# Reworking an antibody against a Streptomyces helix-turn-helix regulator

The antibody Fv covered a largely helical patch on its target, a helix-turn-helix transcriptional regulator from Streptomyces. One part of the patch presented lysine, arginine and aspartate, while the other offered proline, leucine, isoleucine and methionine. Every structure here was modelled, and each verdict on binding is a prediction from the modelled interface, not a measurement.

Target: MEPQRNQDPARVRRKRIEAGLTQIALAAQAGLSTAHMSCIERGERGASPKVLDRLATALDCEIADLMPPLAVPVSGSAA

Starting Fv: VH: QITLKESGPTLVKPTQTLTLTCTVSGFSLTSNDVHWIRQPPGKALEWLGVIEKDGDKRYNAAFMSRLTITKDNSKNQVVLTMNNMDPVDTATYYCARDDGDSNTFDYWGQGTLVTVSS VL: DIQMTQSPSSLSASVGDRVTITCKASQDVYQFLAWYQQKPGKAPKLLIYDASTRHTGVPDRFSGSGYGTDFTFTISSLQPEDIATYFCQQVLYYPLTFGQGTKLEIK

Computed backbone of the complex, before any changes:
């Protein structure tokens, strides 16, 4: 019974690379330790709401850009 | 023993400035964020803002022009200042401790009712 | 701002009843939802966070479920001391926002 991840680690990494930032630089801008930032990108820690907000701000993106895709099939599809 | 307690005037006239002090015990203001929330009589809670453990602040945009939150870590005090009070600002004002970085509030003060009337 | 819509706004139930309250967010908040109990004249008390995790010391009869926009809070067997207003809070987006509450009374 593992806790669900909050963020999508691949999306976080992509946004960081697109912004031209190292993990160290992003961590500094978001007020995180480098170890904490590394754990978030590897999916070993879930990002809290405060951390998600700080990352989105530092990356100049939306929180939704760092989260799993929202494309959930709508119930009631015809068989 | 974690406690928070709001203190300040309970009656304010329109246009005056409200100042409330939240005194905390059992935790350090360098370890946890403290939020201010108010509840108008019979209405939903409204989040006003936060002062973070590192000193950064965030305000609800609806109140941002007249709201200031400060703290003194050594005195265990968080201070809310709200300018230009209006009768619609009548509410119970709470300070609350953030449970980690979660924006959930595990400890609340008892609240103080502030009435704004001519 | 994210609007949190609770239903019902009030309800009456008997001791031992199962009580269900729903909360709907105007946009996806994933699991980032909390539930609070507020007794008359008192500050709110945290019951549930992360949609389904009980806060320390909260009795097992209180539970939460949901993900995304639709959330449910349940009291499995209502007790006399559960008279209160219950409300949800989304904790992901600023400003933080609360449901308007569900007032629970005992018949």
């Amino acid at each position: 019974m593992e806790p669900q991840r909050n963020q999508d680690p691949a999306r976080v990494r992509r946004k960081r690379i697109e912004a031209g930032l190292t993990q160290i630089a992003l961590a500094a801008q978001a007020g995180l330790s480098t170890a904490h930032m590394s754990c978030i990108e590897r999916g070993e820690r879930g990002a809290s709401p405060k951390v998600l907000d700080r990352l989105a701000t530092a990356l100049d993106c939306e929180i939704a850009d760092l989260m799993p895709p929202l494309a959930v099939p709508v119930s009631g599809s015809a068989a | 023993q974690i406690t928070l307690k709001e203190s300040g005037p309970t009656l304010v006239k329109p246009t005056q400035t409200l100042t409330l002090t939240c005194t905390v015990s059992g935790f350090s203001l360098t370890s946890n964020d403290v939020h201010w929330i108010r509840q108008p009589p019979g209405k939903a809670l409204e989040w006003l803002g936060v002062i973070e453990k590192d000193g950064d602040k965030r305000y609800n945009a609806a109140f941002m022009s007249r709201l200031t939150i400060t703290k003194d870590n050594s005195k265990n005090q968080v201070v809310l200042t709200m300018n230009n009070m209006d009768p619609v600002d009548t509410a119970t004002y709470y300070c609350a401790r953030d449970d980690g970085d979660s924006n959930t509030f595990d400890y609340w003060g008892q609240g103080t009712l502030v009435t704004v009337s001519s | 701002d994210i609007q949190m819509t609770q239903s019902p706004s009030s309800l009456s139930a008997s001791v031992g009843d199962r009580v269900t309250i729903t909360c709907k967010a105007s946009q996806d908040v994933y699991q980032f939802l909390a539930w609070y109990q507020q007794k008359p004249g008192k500050a709110p008390k945290l019951l549930i966070y992360d949609a389904s995790t009980r806060h320390t010391g909260v009795p097992d009869r209180f539970s939460g479920s949901g993900y995304g926009t639709d959330f449910t809070f349940t009291i499995s067997s209502l007790q006399p001391e559960d008279i209160a207003t219950y409300f949800c809070q989304q904790v992901l987006y600023y400003p933080l926002t609360f449901g308007q509450g569900t007032k629970l009374e005992i018949k």

HC and LC mark the antibody's heavy and light chains, each numbered sequentially. At the start, HC D33 formed a salt bridge with target K50, HC E52 and D54 with target R54, and HC R58 with target D53. The light chain covered the nonpolar side. Each variant was built on and compared with the reference, the best design up to that point.

## The light chain's aromatic residues

LC Y93H replaced a CDR-L3 tyrosine that rested against target I63. The swap was predicted to be tolerated, with no real gain, and the reference stayed. Histidine made no lasting contact, suggesting that the tyrosine's contact contributed little.

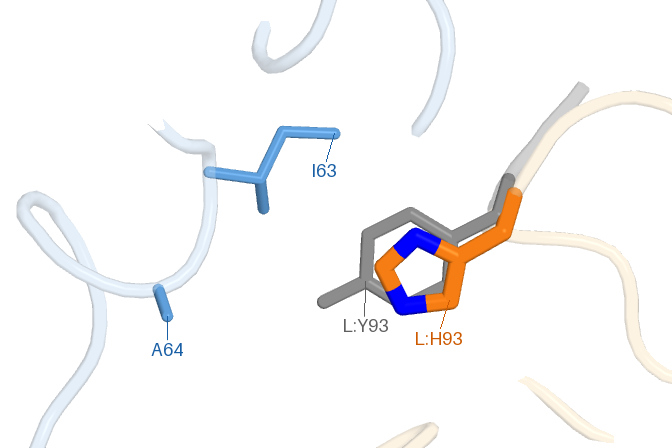
LC Y93H beside target I63 and A64, with the old side chain gray, the new one orange and target residues blue. Dashes in these pictures mark polar contacts in a single prediction; the text goes by what most predictions agree on, which may be fewer bonds.

LC Y30L + LC F32S + LC Y94F changed rings that lay against target M67, P49 and L52, and D53, respectively. The combination was predicted to be severely damaging and was dropped. No reliable binding pose emerged. Losing two rings may have left the nonpolar surface poorly covered, but no single swap could be blamed.

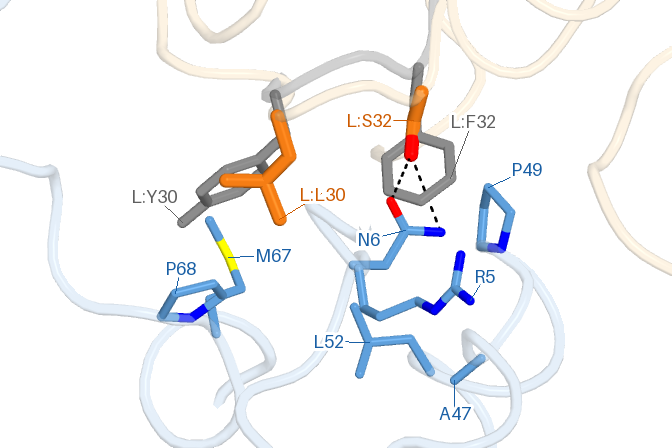
LC Y30L and LC F32S near target P49, L52 and M67.

## CDR-H2 and target R54

HC E52Y exchanged the glutamate paired with target R54 for tyrosine. This was predicted to stabilize the complex, and the variant became the reference. The ring lay against target K50 and R54, and HC D56 picked up a salt bridge to that arginine, although HC D101 lost a backbone hydrogen bond to target K50. Lysine and arginine offer long stems as well as charges, so a ring probably added packing while nearby aspartates supplied the countercharge.

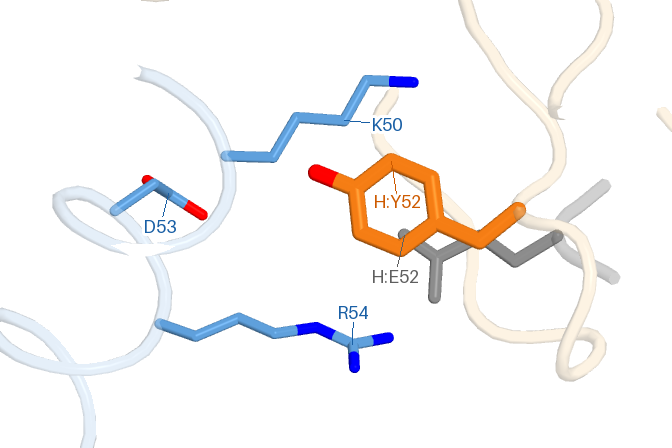
HC E52Y with target K50, D53 and R54.

HC D56L put leucine in place of the aspartate newly paired with target R54. It was predicted to be damaging and was not kept. Leucine found no stable partner, and HC Y52 also lost contact with the arginine. The aspartate may have helped hold that side chain against the ring.

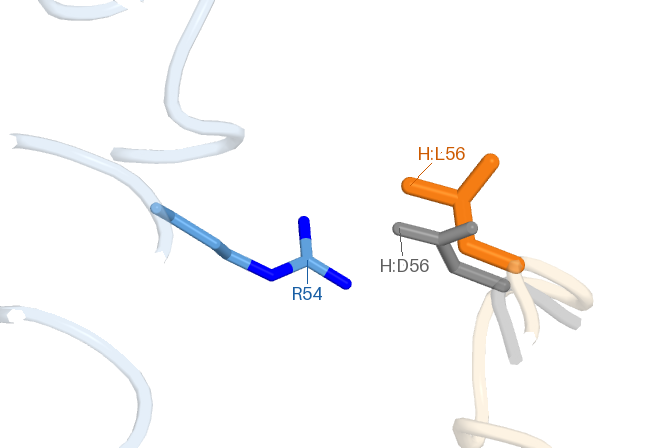
HC D56L next to target R54.

## The loops around target P49 and K50

In HC D98E + HC D101Y + LC Q31S, the old residues had supplied a salt bridge to target K50, packing against the same lysine, and a hydrogen bond to target N6. Predicted to destabilize the complex greatly, the variant was discarded. All three replacements only grazed the target, and HC N103 lost its contact with the lysine. Glutamate kept the charge without keeping the bridge, hinting that geometry mattered too.

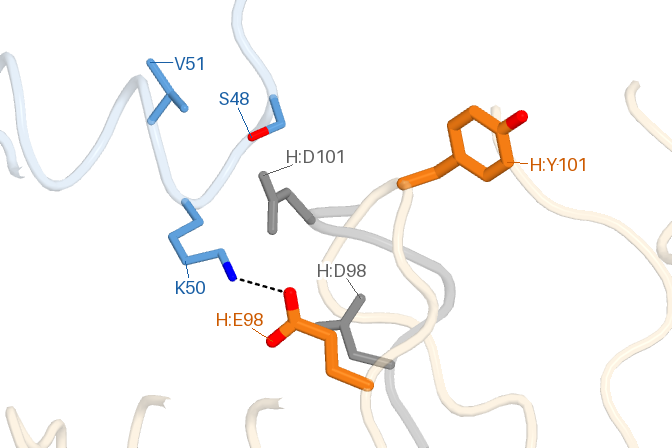
HC D101Y and HC D98E with target S48, K50 and V51.

HC Y52E + HC D99R + LC Q31I removed the ring lying on target K50 and R54, reversed a charge that had no steady partner, and replaced the glutamine bonded to target N6. The set was predicted to be damaging, so the reference held. HC E52 recovered its salt bridge, HC R99 stayed unengaged, and LC I31 merely brushed target Q4 and N6. This fitted a preference for the ring, though the other swaps may have contributed.

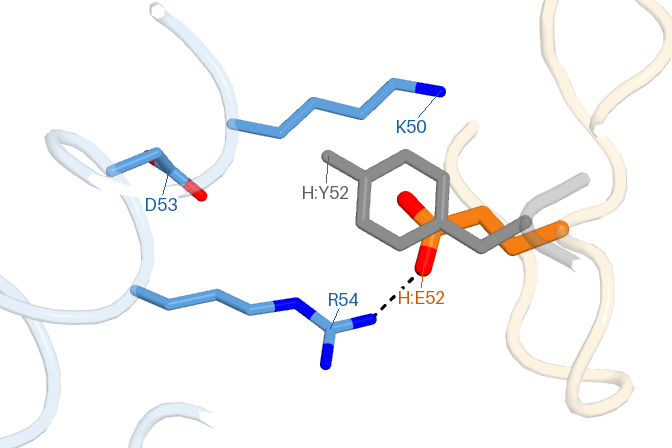
HC Y52E facing target K50, D53 and R54.

HC Y52E + HC N103Y + LC L92V removed that ring again, along with an asparagine touching target K50 and a leucine touching target P49 and I63. These swaps were predicted to destabilize the complex and were set aside. HC Y103 still met the lysine, but HC E52 had no steady partner and HC D56 lost its bridge. Valine scarcely reached the leucine's partners, perhaps because it is shorter.

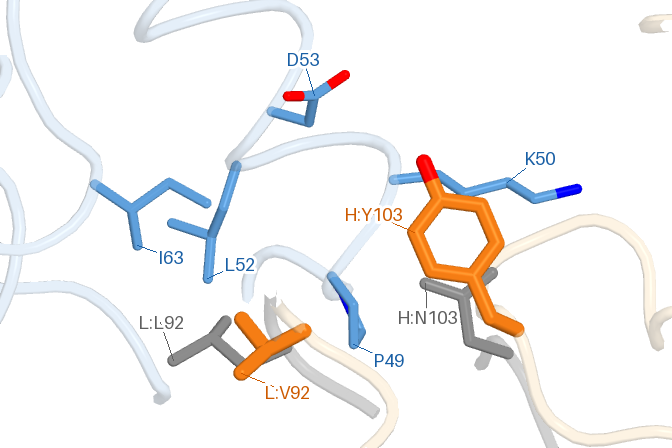
LC L92V and HC N103Y near target P49, K50 and I63.

HC D54S + LC V91Y + LC Y94W altered an aspartate paired with target R54, a valine skimming target P49, and a tyrosine against target D53. The prediction was a less stable complex, and the reference remained. In a shifted pose, LC Y91 settled onto the proline, but HC S54 made no steady contact and LC W94 only a faint one. HC Y52 and D56 also let go, so losses on the charged side plausibly outweighed the new packing.

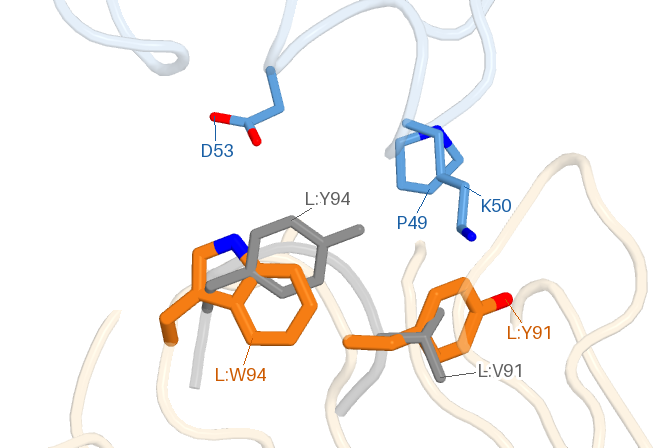
LC Y94W and LC V91Y with target P49, K50 and D53.

LC L92F alone enlarged the leucine that touched target P49 and I63. It was predicted to be damaging, and leucine was retained. The ring contacted target I63 and M67 but left P49. Since both side chains are hydrophobic, shape was the likelier problem.

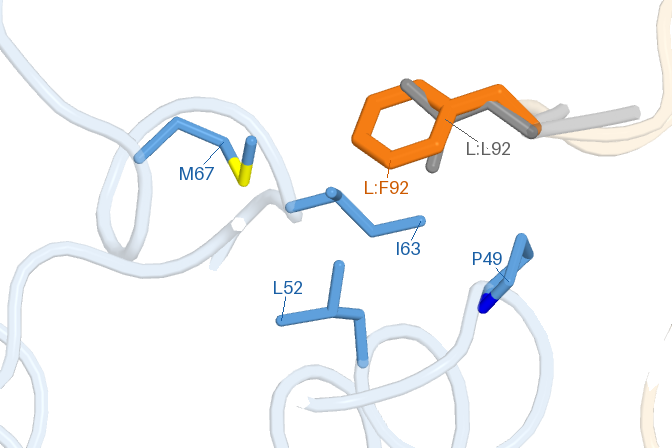
LC L92F among target P49, L52, I63 and M67.

## Heavy-chain charges near target K50

HC D33L replaced a CDR-H1 aspartate that both pressed against target K50 and paired with its charge. The swap was predicted to destabilize the complex and was rejected. Leucine hardly met the lysine, the pose moved, and HC D98 lost its bridge as well. A new bridge from HC D101 apparently could not make up for the disrupted acidic cluster.

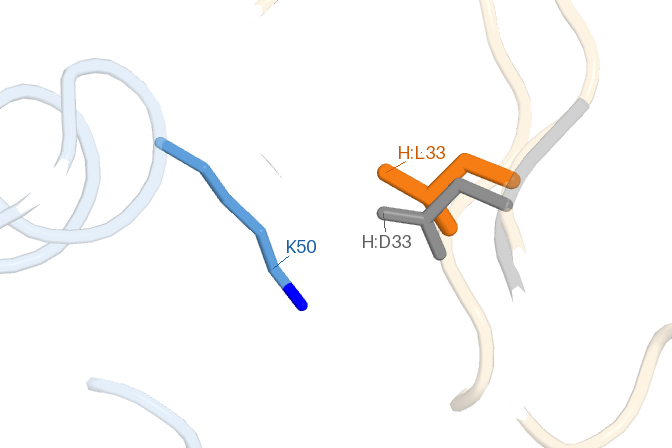
HC D33L beside target K50.

HC K53R changed a lysine with no lasting target contact. The predicted effect was neutral, leaving the reference as it was. Arginine sat near the similarly charged target K50, where surrounding aspartates may have softened the repulsion.

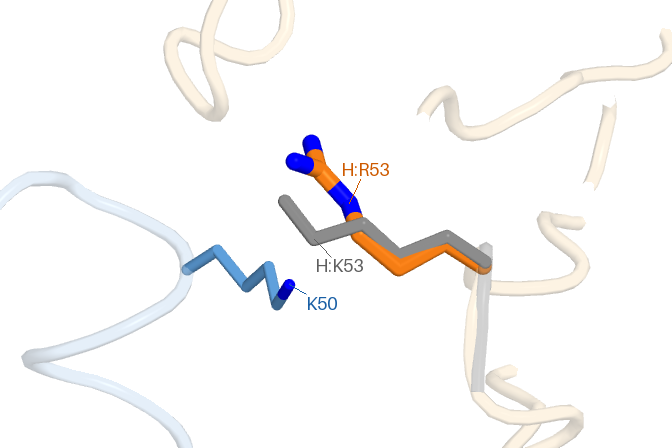
HC K53R near target K50.

## Where CDR-H3 meets the light chain

HC N103Q + LC Y30H + LC L92F changed residues lying against target K50, M67, and P49 and I63, respectively. Together they were predicted to be highly damaging and went no further. The pose was too uncertain for contacts to explain why. LC L92F had been unfavorable alone, so it probably carried part of the cost.

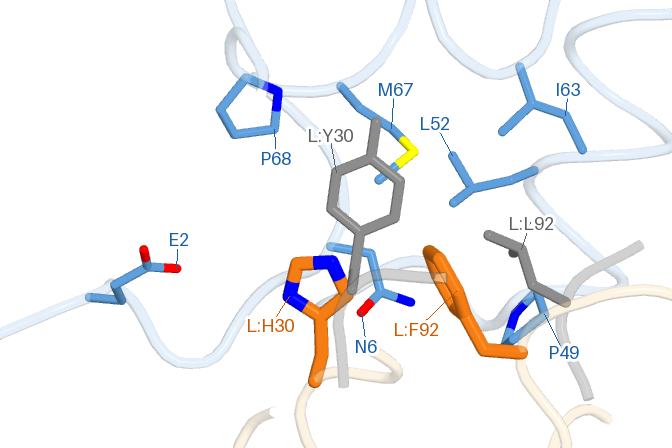
LC L92F and LC Y30H with target P49, I63, M67 and P68.

HC D101Y + LC V29I + LC F32Y replaced an aspartate against target K50, a valine without a steady contact, and a phenylalanine against target N6 and P49. Strong destabilization was predicted, and the reference stood. With no dependable pose, the cause remained unclear.

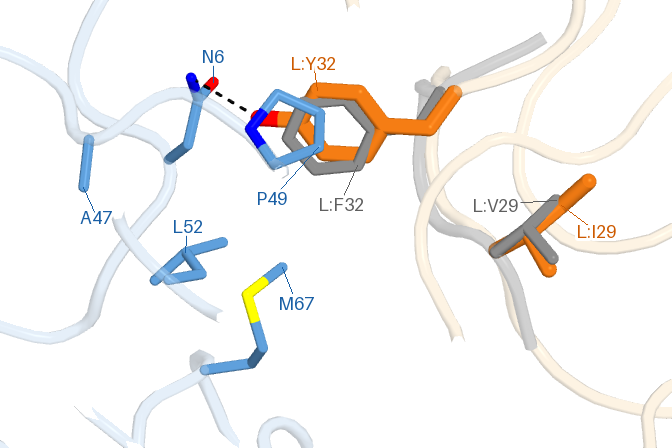
LC F32Y and LC V29I near target N6, P49 and L52.

HC D101Y + LC F32W + LC Y94R changed the same aspartate and phenylalanine, plus the tyrosine resting on target D53. This combination was predicted to be advantageous and became the reference. In a shifted pose, HC Y101 lay against target S48, with backbone hydrogen bonds to target S48 and K50. LC W32 covered target P3, S48 and P49, and LC R94 formed a salt bridge with target D53. These gains seemingly outweighed the lost contacts of HC Y52 and D54. HC D101Y had also appeared in two very unfavorable variants, a reminder that a group's outcome says little about each member.

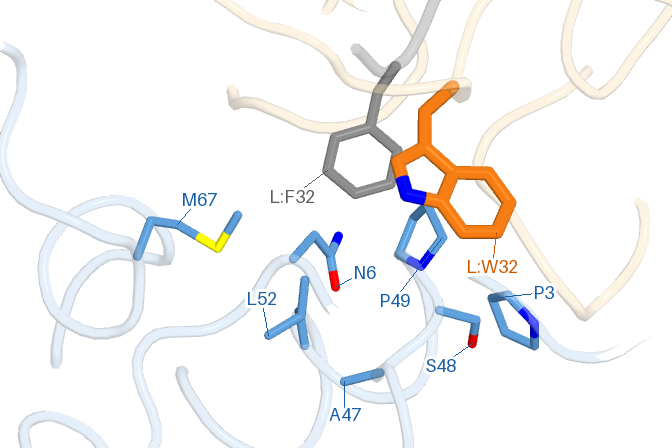
LC F32W with target P3, N6, S48 and P49.

HC Y101D + HC S102T + LC L92F removed the new tyrosine at target S48 and K50 and changed two residues touching target P49. The variant was predicted to destabilize the complex sharply and was abandoned. As the pose moved, HC D101 kept only glancing contacts, HC T102 disengaged, and HC N103 lost a hydrogen bond to target K50. LC F92 spread over target P49, L52 and M67, and CDR-H2 regained contacts, apparently too little to offset the loosened CDR-H3.

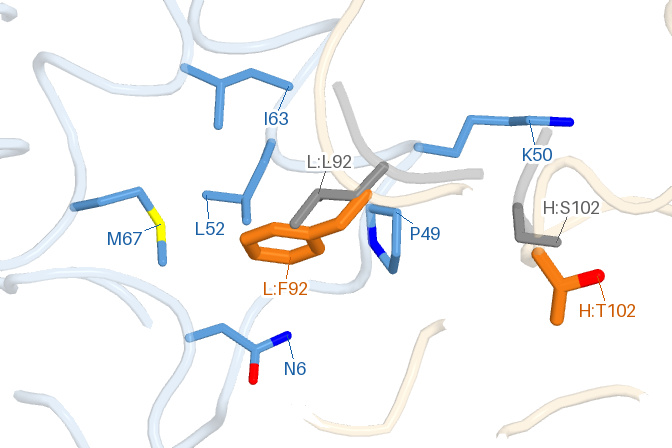
LC L92F and HC S102T near target P49, K50, L52 and M67.

LC L92Y by itself replaced the leucine, then resting on target P49. It was predicted to be severely damaging, so leucine stayed. No trustworthy pose was available, but the result echoed LC L92F. A ring may fit poorly here, and a hydroxyl could add a penalty against nonpolar surface.

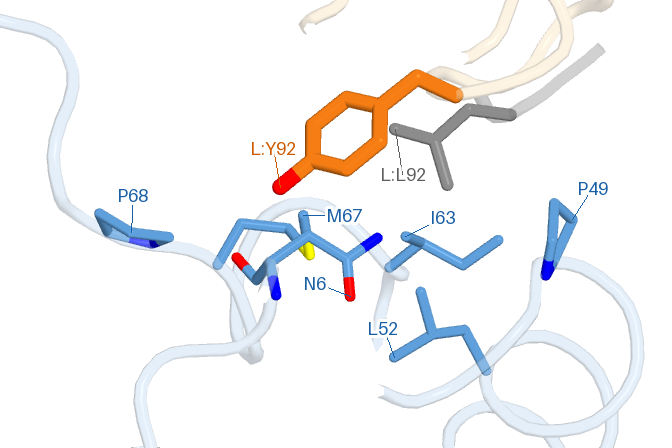
LC L92Y laid onto the reference's pose, with target P49, L52, I63 and M67.

HC D99Y + HC Y101D + LC W32F changed an aspartate with no steady partner, the tyrosine at target S48 and K50, and the tryptophan over target P3, S48 and P49. The trio was predicted to stabilize the complex and was carried forward. The pose shifted again: HC D101 met target K50 through a salt bridge, packing and a backbone hydrogen bond, LC F32 touched target N6 and P49, and HC Y52 returned to target K50 and R54. HC D98 lost its bridge. Renewed packing around the basic pair may have helped, but HC Y99 had no steady contact, leaving its role unexplained.

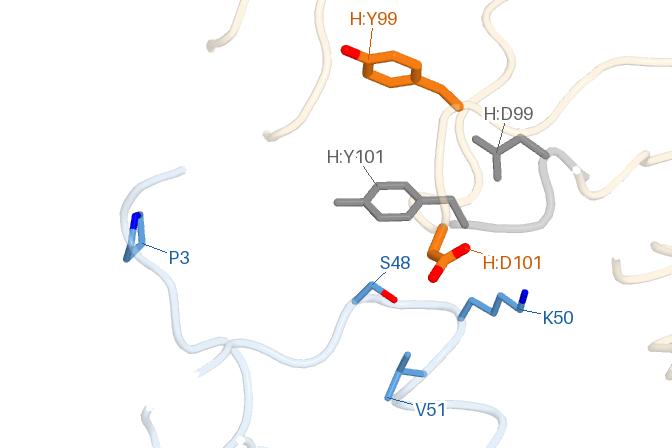
HC Y101D and HC D99Y with target P3, S48, K50 and V51.

## The whole interface

That variant was the best overall, differing from the start by HC E52Y + HC D99Y + LC Y94R. It was predicted to be far more favorable than the starting Fv, with moderate confidence in the modelled interface.

Final Fv: VH: QITLKESGPTLVKPTQTLTLTCTVSGFSLTSNDVHWIRQPPGKALEWLGVIYKDGDKRYNAAFMSRLTITKDNSKNQVVLTMNNMDPVDTATYYCARDYGDSNTFDYWGQGTLVTVSS VL: DIQMTQSPSSLSASVGDRVTITCKASQDVYQFLAWYQQKPGKAPKLLIYDASTRHTGVPDRFSGSGYGTDFTFTISSLQPEDIATYFCQQVLYRPLTFGQGTKLEIK

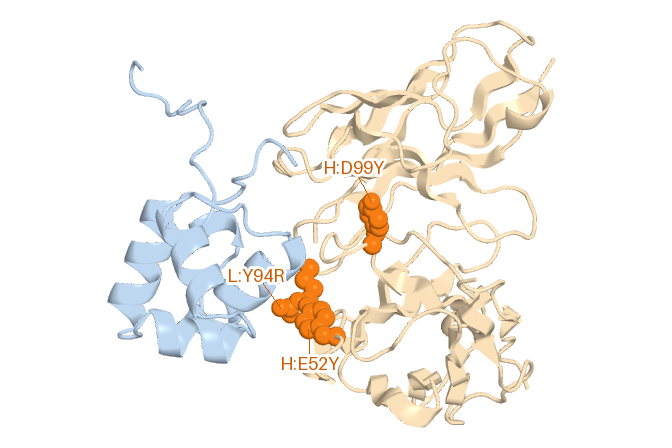
The final complex, with the target pale blue, the antibody pale orange and the side chains that differ from the start as orange spheres.

The predictions favored acidic side chains around the target's basic pair: HC D33 and D101 at target K50, and HC D54 and D56 at target R54, with the ring of HC Y52 against both. Single swaps supported HC D33, Y52 and D56 most directly. Target D53 was met by positive charges, HC R58 and LC R94, although neither LC Y94R nor HC D99Y was tested alone.

On the nonpolar side, the predictions favored a medium-sized aliphatic residue, LC L92, beside target I63. The best design also kept the rings of LC Y30 and F32 against target M67 and P49, and the hydrogen bond from LC Q31 to target N6. The clearest things to avoid were an aromatic ring at LC position 92 and leucine in place of HC D33 or D56.